The target, a cupin type-2 domain-containing protein from Acetobacteraceae, possibly a single domain of it: MTIFNLPKEAADLSLIDIGKKTETVSTNGLKMLFPFGTHDVGLLRFKGSTPWEEHPNDEFLLVVEGETSLTLRTEQGEVSSTARKGDVLVVPGKTWHRQDAPVSVTLMFITNHEGNRHHAAS

The starting design, a minibinder of 92 residues: SDFDEGLPYIEIEYFPDGLTLKVRVYDSDDNLLAVYVFEFDRDANPLEVRLRDAEGERIASPSDFIFFKGGKKVLIIIYFGDDAFMVWMRVR

This is the structural model for those sequences.
């Protein structure tokens, strides 16, 4: 049994600047903690706007530090909400979503290993 | 593509070797725009990236992507024009 402390595990994460095309490799922007069924559990720290993603199953997110705005595409249109330090949420499976973190966010994610789909952000 | 907003999209092919991934970029009309091939070693370090246009001709574009490695998992951000795509690869 391994016990993880999320703030401690996240302390050495580098900031991923999604909008900046200045480096070819970063080794500290992503930390994988453990597998969980069909999902990976890991940590990610970023700023900027993510592309659209869709997962086959539900995705769990926990905000370790900072904040991010999530936009989901629903049958009724796009719905946006801001998650801040200490917040948790579920992105339903088969739901296109993206994030905007204008300053920064550090997330724990529980996300499908594979089967994910991607589109450019508008 | 089912994502109907006039946005380009990608399709991902994971090779059976567990070390190679191919990413095809399409416009919103399903025309192939480019093909990326990413090759990794068994420790998920990037070895080679090849980029070709729809006709299969080599494109020189050395700074259109970033790798973020966590163990055997890699997050790749692909920059194509003004667009970006996030792609995940698990090596092996």

The site combines target strands with several loops. At one end, binder Phe3 rests against target Trp52, Arg73, Trp96 and His119. Binder residues 7 to 10 run beside the target's C-terminal stretch, which binder Phe85 and Met86 also meet. Binder Phe68, Ile77 and Tyr79 face the target loop carrying Ile16 and Ile18. Binder Trp88 covers target Leu30 and Phe109, while binder Lys73 and Arg90 form salt bridges with target Asp40.

The structures are predicted, and every verdict on binding is computed from their interfaces, not measured. Each trial alters the best design so far, which we call the template, and is compared with it. Substitutions are always in the binder.

We begin with glycine in place of Phe85, and predicted affinity falls. In the template, this strand residue lays its ring against target His119 and Ala120. The variant cannot be placed reliably on the target, so we have no new contacts to read. Glycine removes the ring and favors strands poorly, and either effect could matter. We keep phenylalanine.

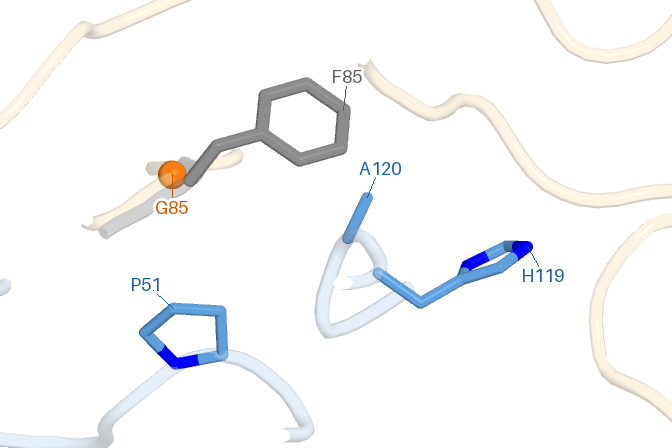
Glycine in place of Phe85 near target Pro51, His119 and Ala120, with the old side chain gray, the new residue orange and the target residues blue. The close-ups each come from a single predicted structure, whose polar contacts are dashed; some don't hold up in repeat predictions, and the text doesn't count them.

Next come histidine in place of Ile10 and phenylalanine in place of Gly70, which together are predicted to weaken binding greatly. Ile10 leans on target His118, and Gly70 grazes target Leu30 and Met32. The variant's position is again uncertain. A ring may crowd the space beside glycine, but we cannot divide the blame, and neither substitution stays.

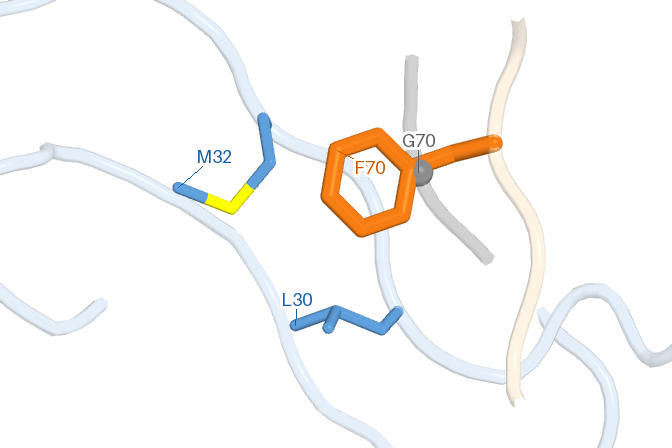
Phenylalanine in place of Gly70, beside target Leu30 and Met32.

With tryptophan in place of Phe67, predicted binding is essentially unchanged. Phenylalanine only brushes target Thr24, Val25 and Ser26. The larger ring settles against Ser26, and binder Arg92 gains a salt bridge with target Glu114. These added contacts bring no evident advantage, so the template stands.

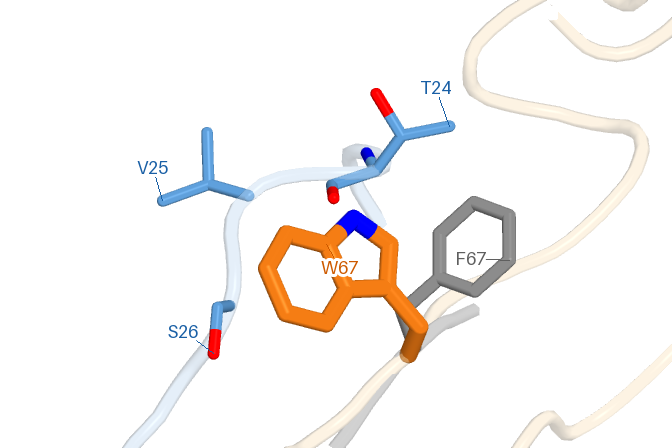
Tryptophan in place of Phe67, with target Thr24, Val25 and Ser26.

Tyrosine in place of Asp2 is predicted to be harmless. This loop position trades a glancing contact with target Arg117 for one with target Trp96. Binder Lys73 and Trp88 pick up packing on target Leu30 and Leu44, respectively, while binder Ser1 loses its hydrogen bond to target His119. With no net gain, aspartate stays.

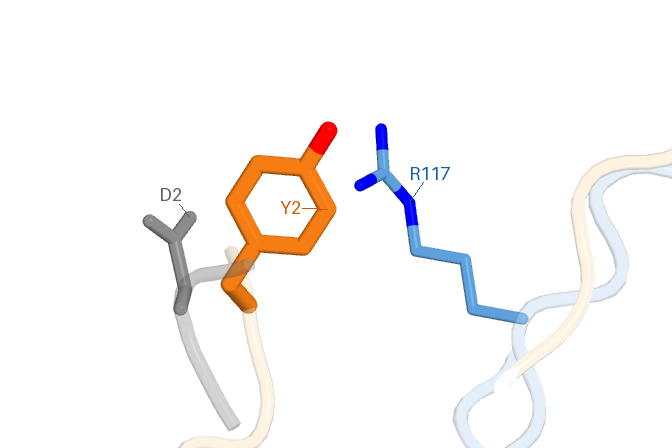
Tyrosine in place of Asp2, near target Arg117.

Histidine in place of Arg90 leaves predicted affinity about level. From the binder's last strand, arginine pairs with target Asp40 and hydrogen-bonds to target His113, whereas histidine simply rests against His113. The salt bridge therefore seems dispensable in this setting, although histidine is not adopted.

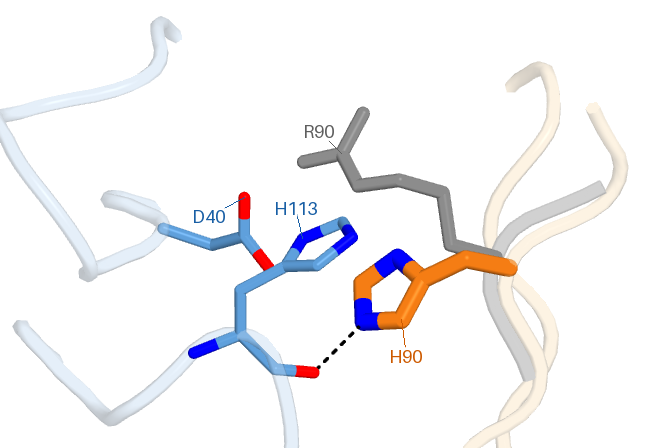
Histidine in place of Arg90, with target Asp40 and His113.

Now we put proline in place of Asp4, and predicted binding hardly moves. Aspartate skims target Arg73, while the proline ring fits against both Arg73 and target Trp52. In the same binder loop, Phe3 and Glu5 stop packing against Arg73, which may cancel the benefit. The template is unchanged.

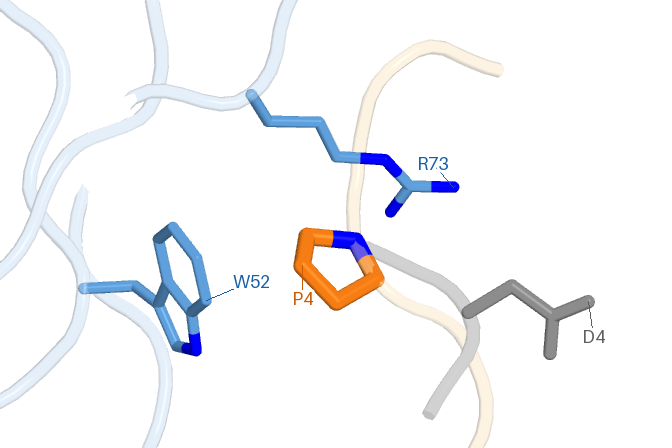
Proline in place of Asp4 near target Trp52 and Arg73, with the old binder laid onto the new pose.

Aspartate in place of Glu5 is predicted to strengthen binding greatly. Glutamate forms a salt bridge with target Arg73. Aspartate, a methylene shorter, gives that up and only grazes target His119 and Ala120. But binder Asp2 now hydrogen-bonds through its backbone to Arg73, and both packs against and hydrogen-bonds to target Trp96. The shorter side chain may let the whole loop sit better, even though binder Ser1 and Pro8 lose hydrogen bonds to His119. This becomes the template.

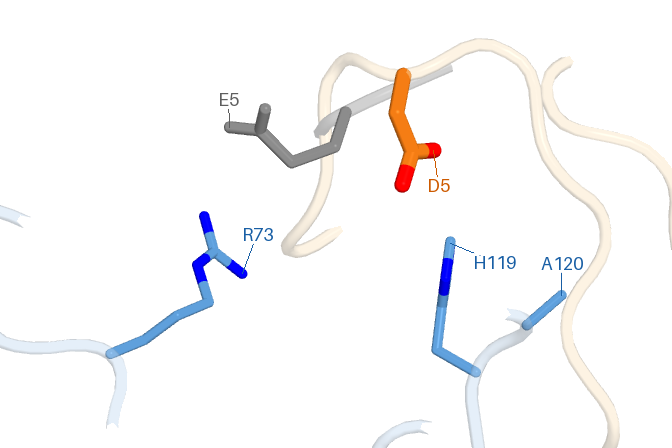
Aspartate in place of Glu5, with target Arg73, His119 and Ala120.

With methionine in place of Gly70, predicted affinity falls sharply. In the current template, this strand glycine shares a backbone hydrogen bond with target Met32. Methionine spreads over target Leu30, Lys31 and Met32, but that bond disappears, as does one between binder Trp88 and target Glu53. Binder Lys73 also loses packing on target Asp40 and Phe109. The bulk plausibly wedges the surfaces apart, and we keep glycine.

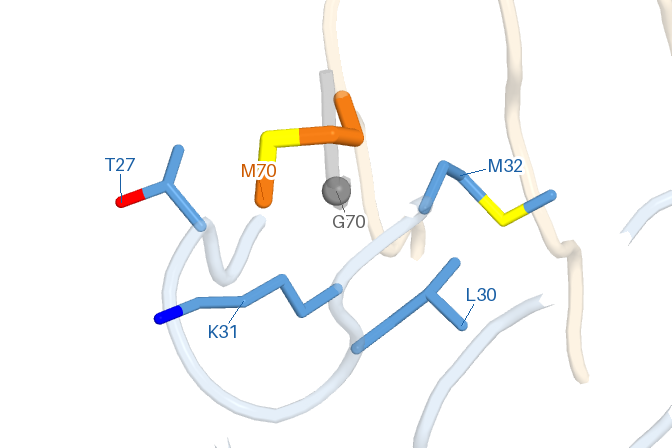
Methionine in place of Gly70, with target Thr27, Leu30, Lys31 and Met32.

Alanine in place of Phe68 outperforms the template in silico. The ring lies against target Ile16, whereas the methyl group scarcely reaches target Ile16, Thr27 and Leu30. Next door, binder Phe67 gains backbone hydrogen bonds with target Val25 and Thr27. Trimming the side chain probably lets the main chains approach and pair, which appears to outweigh losses such as the backbone bond between binder Ile10 and target His118. We carry alanine forward.

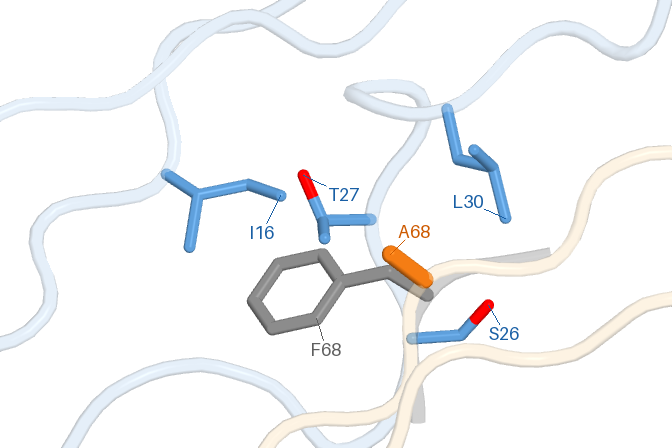
Alanine in place of Phe68, with target Ile16, Ser26, Thr27 and Leu30.

The next trial combines leucine in place of Phe3 with leucine in place of Met86, and predicted binding is reduced. Leu3 keeps the ring's target partners, while Leu86 holds target Thr50 and Pro51 but loses target Ile18. The hydrogen bond from binder Asp2 to target Trp96 also goes. Either substitution could be responsible, and both are set aside.

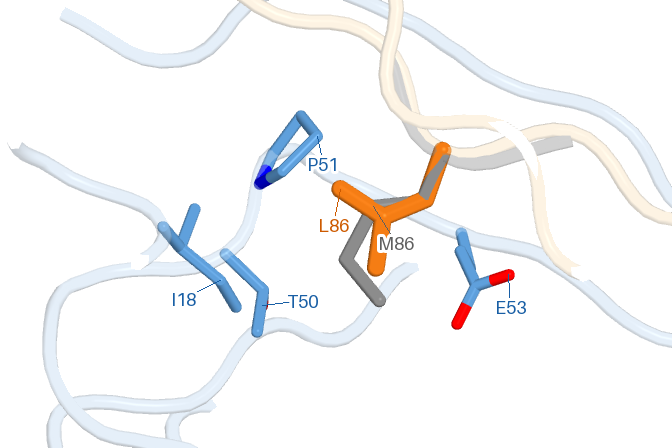
Leucine in place of Met86, with target Ile18, Thr50, Pro51 and Glu53.

Isoleucine in place of Met86 is predicted to be harmless. It too loses target Ile18, while retaining the packing on target Thr50 and Pro51 and the backbone hydrogen bond to target His118. Binder Val87 adds contact with His118. Methionine stays, but its reach seems unnecessary, which casts some suspicion on Leu3 in the previous trial.

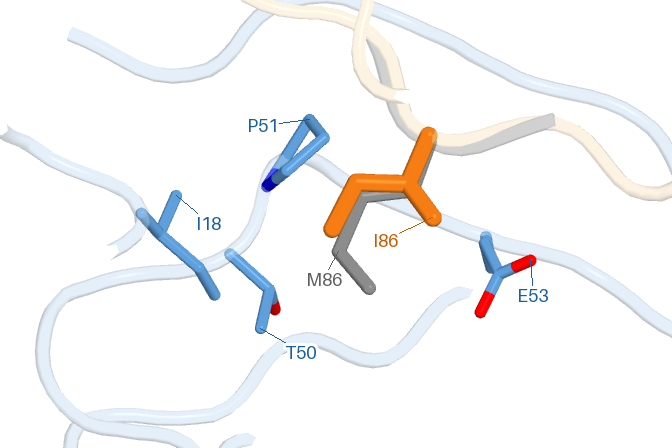
Isoleucine in place of Met86, with target Ile18, Thr50, Pro51 and Glu53.

Glutamine in place of Ile66 performs much like the template in silico. Both side chains merely skirt the target loop around Ile16, Asp17 and Lys20, and so loose a fit may explain why a polar residue is tolerated. Binder Asp5 gains a hydrogen bond to target His119, to no clear effect. We retain isoleucine.

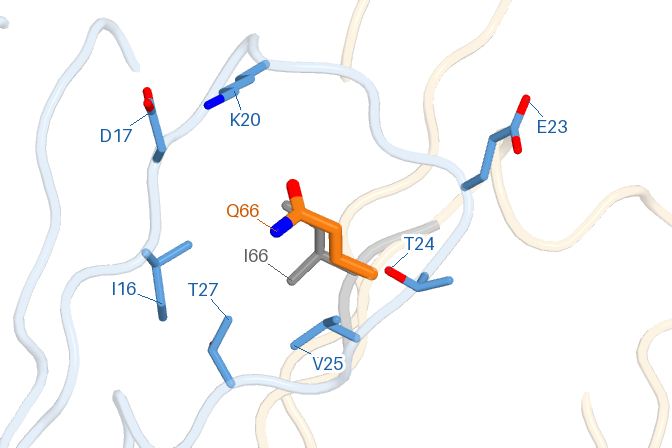
Glutamine in place of Ile66, with target residues including Ile16, Asp17 and Lys20.

Leucine in place of Phe3, together with serine in place of Gly70, is predicted to be harmful. Leu3 keeps the same neighbors and adds a backbone hydrogen bond to target His119. Serine, where glycine makes little contact, nestles against target Leu30, Lys31 and Met32 and hydrogen-bonds to the Met32 backbone. However, binder Asp2 loses its backbone bond to target Arg73, so a disturbed N-terminal loop may be the cost. The pair is dropped.

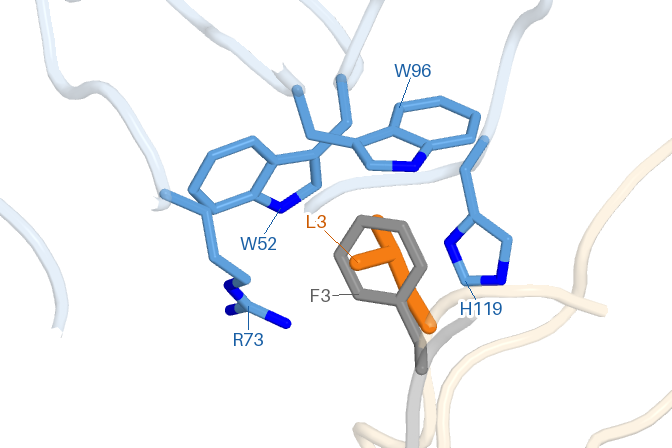
Leucine in place of Phe3, among target Trp52, Arg73, Trp96 and His119.

With phenylalanine in place of Arg90, predicted affinity falls. The ring still lies against target His113, but the hydrogen bond to it and the salt bridge with target Asp40 are gone. Histidine gives up the same bonds without penalty on an earlier template, so the trouble may be a wholly nonpolar group beside the acid. Arginine stays.

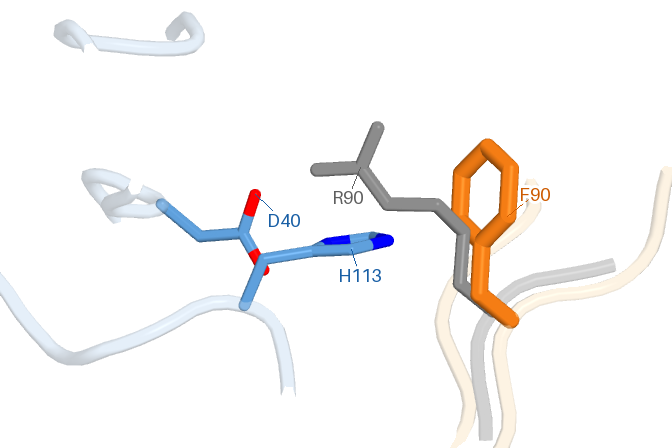
Phenylalanine in place of Arg90, with target Asp40 and His113.

A variant with asparagine in place of Phe3 and tyrosine in place of Gly70 underperforms in silico. Asparagine hydrogen-bonds to target Arg73 and His119 but abandons target Trp52 and Trp96. Tyrosine presses on target Leu30, Lys31 and Met32, much as methionine does. Lost aromatic packing and added bulk are both plausible causes, and we take neither substitution.

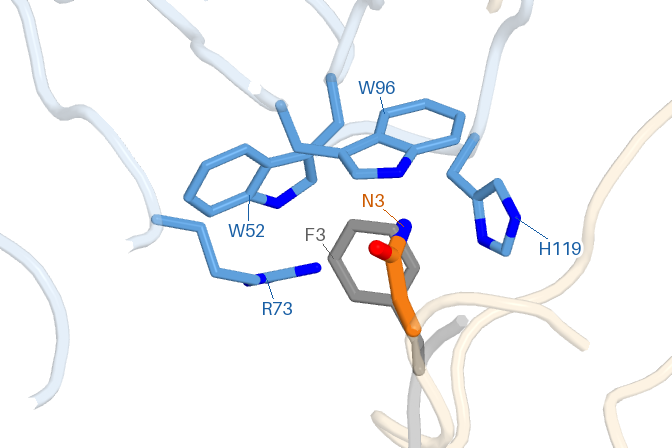
Asparagine in place of Phe3, among target Trp52, Arg73, Trp96 and His119.

Now take leucine in place of Pro62 with serine in place of Gly70: predicted binding is improved. From its loop, leucine makes solid contact with target Val25, which proline hardly reaches. Serine again fits against target Leu30, Lys31 and Met32 and bonds to the Met32 backbone. Nonpolar packing and a small hydrogen-bonding side chain could each contribute, but neither is tested alone. Both enter the template.

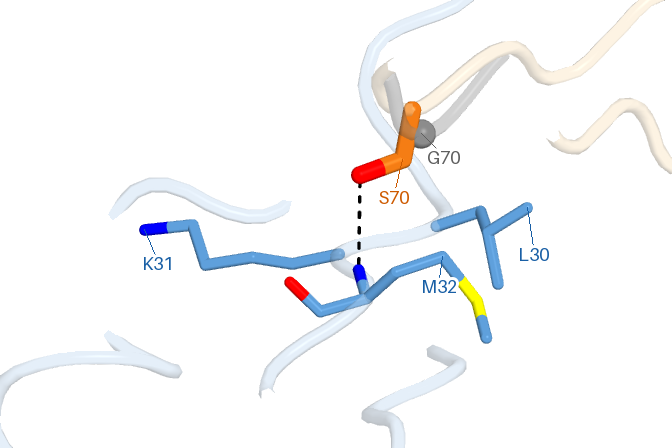
Serine in place of Gly70, with target Leu30, Lys31 and Met32.

Valine in place of Arg90 is predicted to weaken binding. The salt bridge with target Asp40 disappears, and the short side chain finds no lasting contact with the target. This fits the idea that the position prefers a polar residue, and we keep arginine.

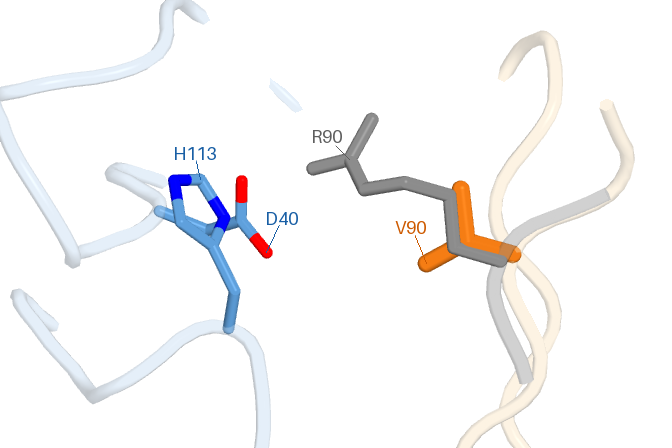
Valine in place of Arg90, with target Asp40 and His113.

With leucine in place of Phe3 and glutamate in place of Leu7, predicted binding is reduced. Leu3 again keeps its neighbors. Glutamate stays against target Ala120 and Ser122, adding a hydrogen bond to Ser122 but losing target Ala121. Binder Asp2 lets go of target Arg73 and Trp96. Every variant with Leu3 costs Asp2 some hydrogen bonding, which suggests that the ring helps position this loop. The template stands.

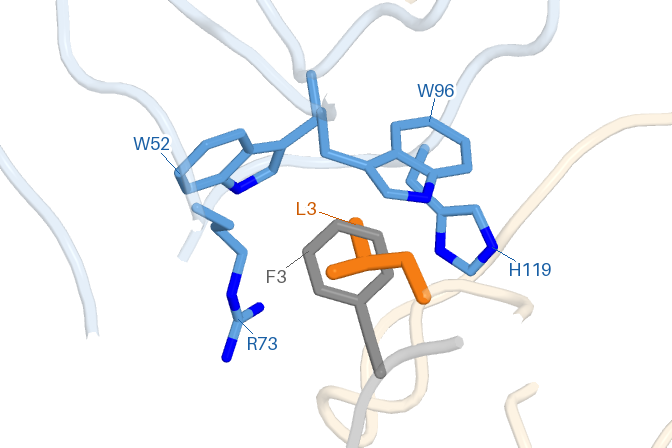
Leucine in place of Phe3, with target Trp52, Arg73, Trp96 and His119.

The best design of the series thus carries aspartate in place of Glu5, leucine in place of Pro62, alanine in place of Phe68 and serine in place of Gly70. Its predicted binding is greatly improved over the start, and its interface is modelled with confidence.

Here is its sequence: SDFDDGLPYIEIEYFPDGLTLKVRVYDSDDNLLAVYVFEFDRDANPLEVRLRDAEGERIASLSDFIFAKSGKKVLIIIYFGDDAFMVWMRVR

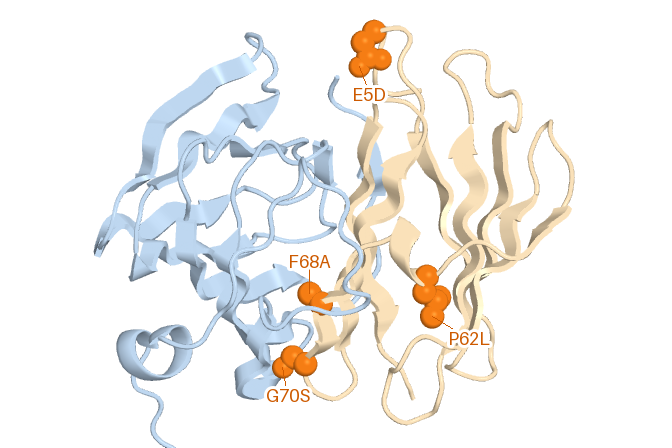
The whole final complex, with the target pale blue, the binder pale orange and the side chains that differ from the start as orange spheres.

So what does this target want from a binder? Against target Trp52, Arg73, Trp96 and His119, the predictions favor phenylalanine at binder position 3, though it is only ever replaced alongside another substitution. They strongly favor aspartate over glutamate at position 5, apparently because binder Asp2 can then engage the same patch. Along the target's C-terminal stretch, they favor keeping binder Phe85 over glycine, while position 86 accepts methionine or isoleucine against target Thr50 and Pro51.

Along target Val25 to Met32, the predictions favor a close approach to the backbone. That means alanine at binder position 68, with binder Phe67 pairing through its main chain, and a small residue at 70, where serine does well in company with leucine at 62. Near target Asp40, the best design keeps binder Lys73, and the predictions favor a polar residue at 90, either arginine or, on the starting design, histidine.

What they advise against is bulk at binder positions 68 and 70, a nonpolar side chain at 90, and removing the ring at 85 or, less certainly, at 3. In these models, a side chain that gains contacts does not necessarily help, so judge each substitution also by what it lets its neighbors and the backbone do.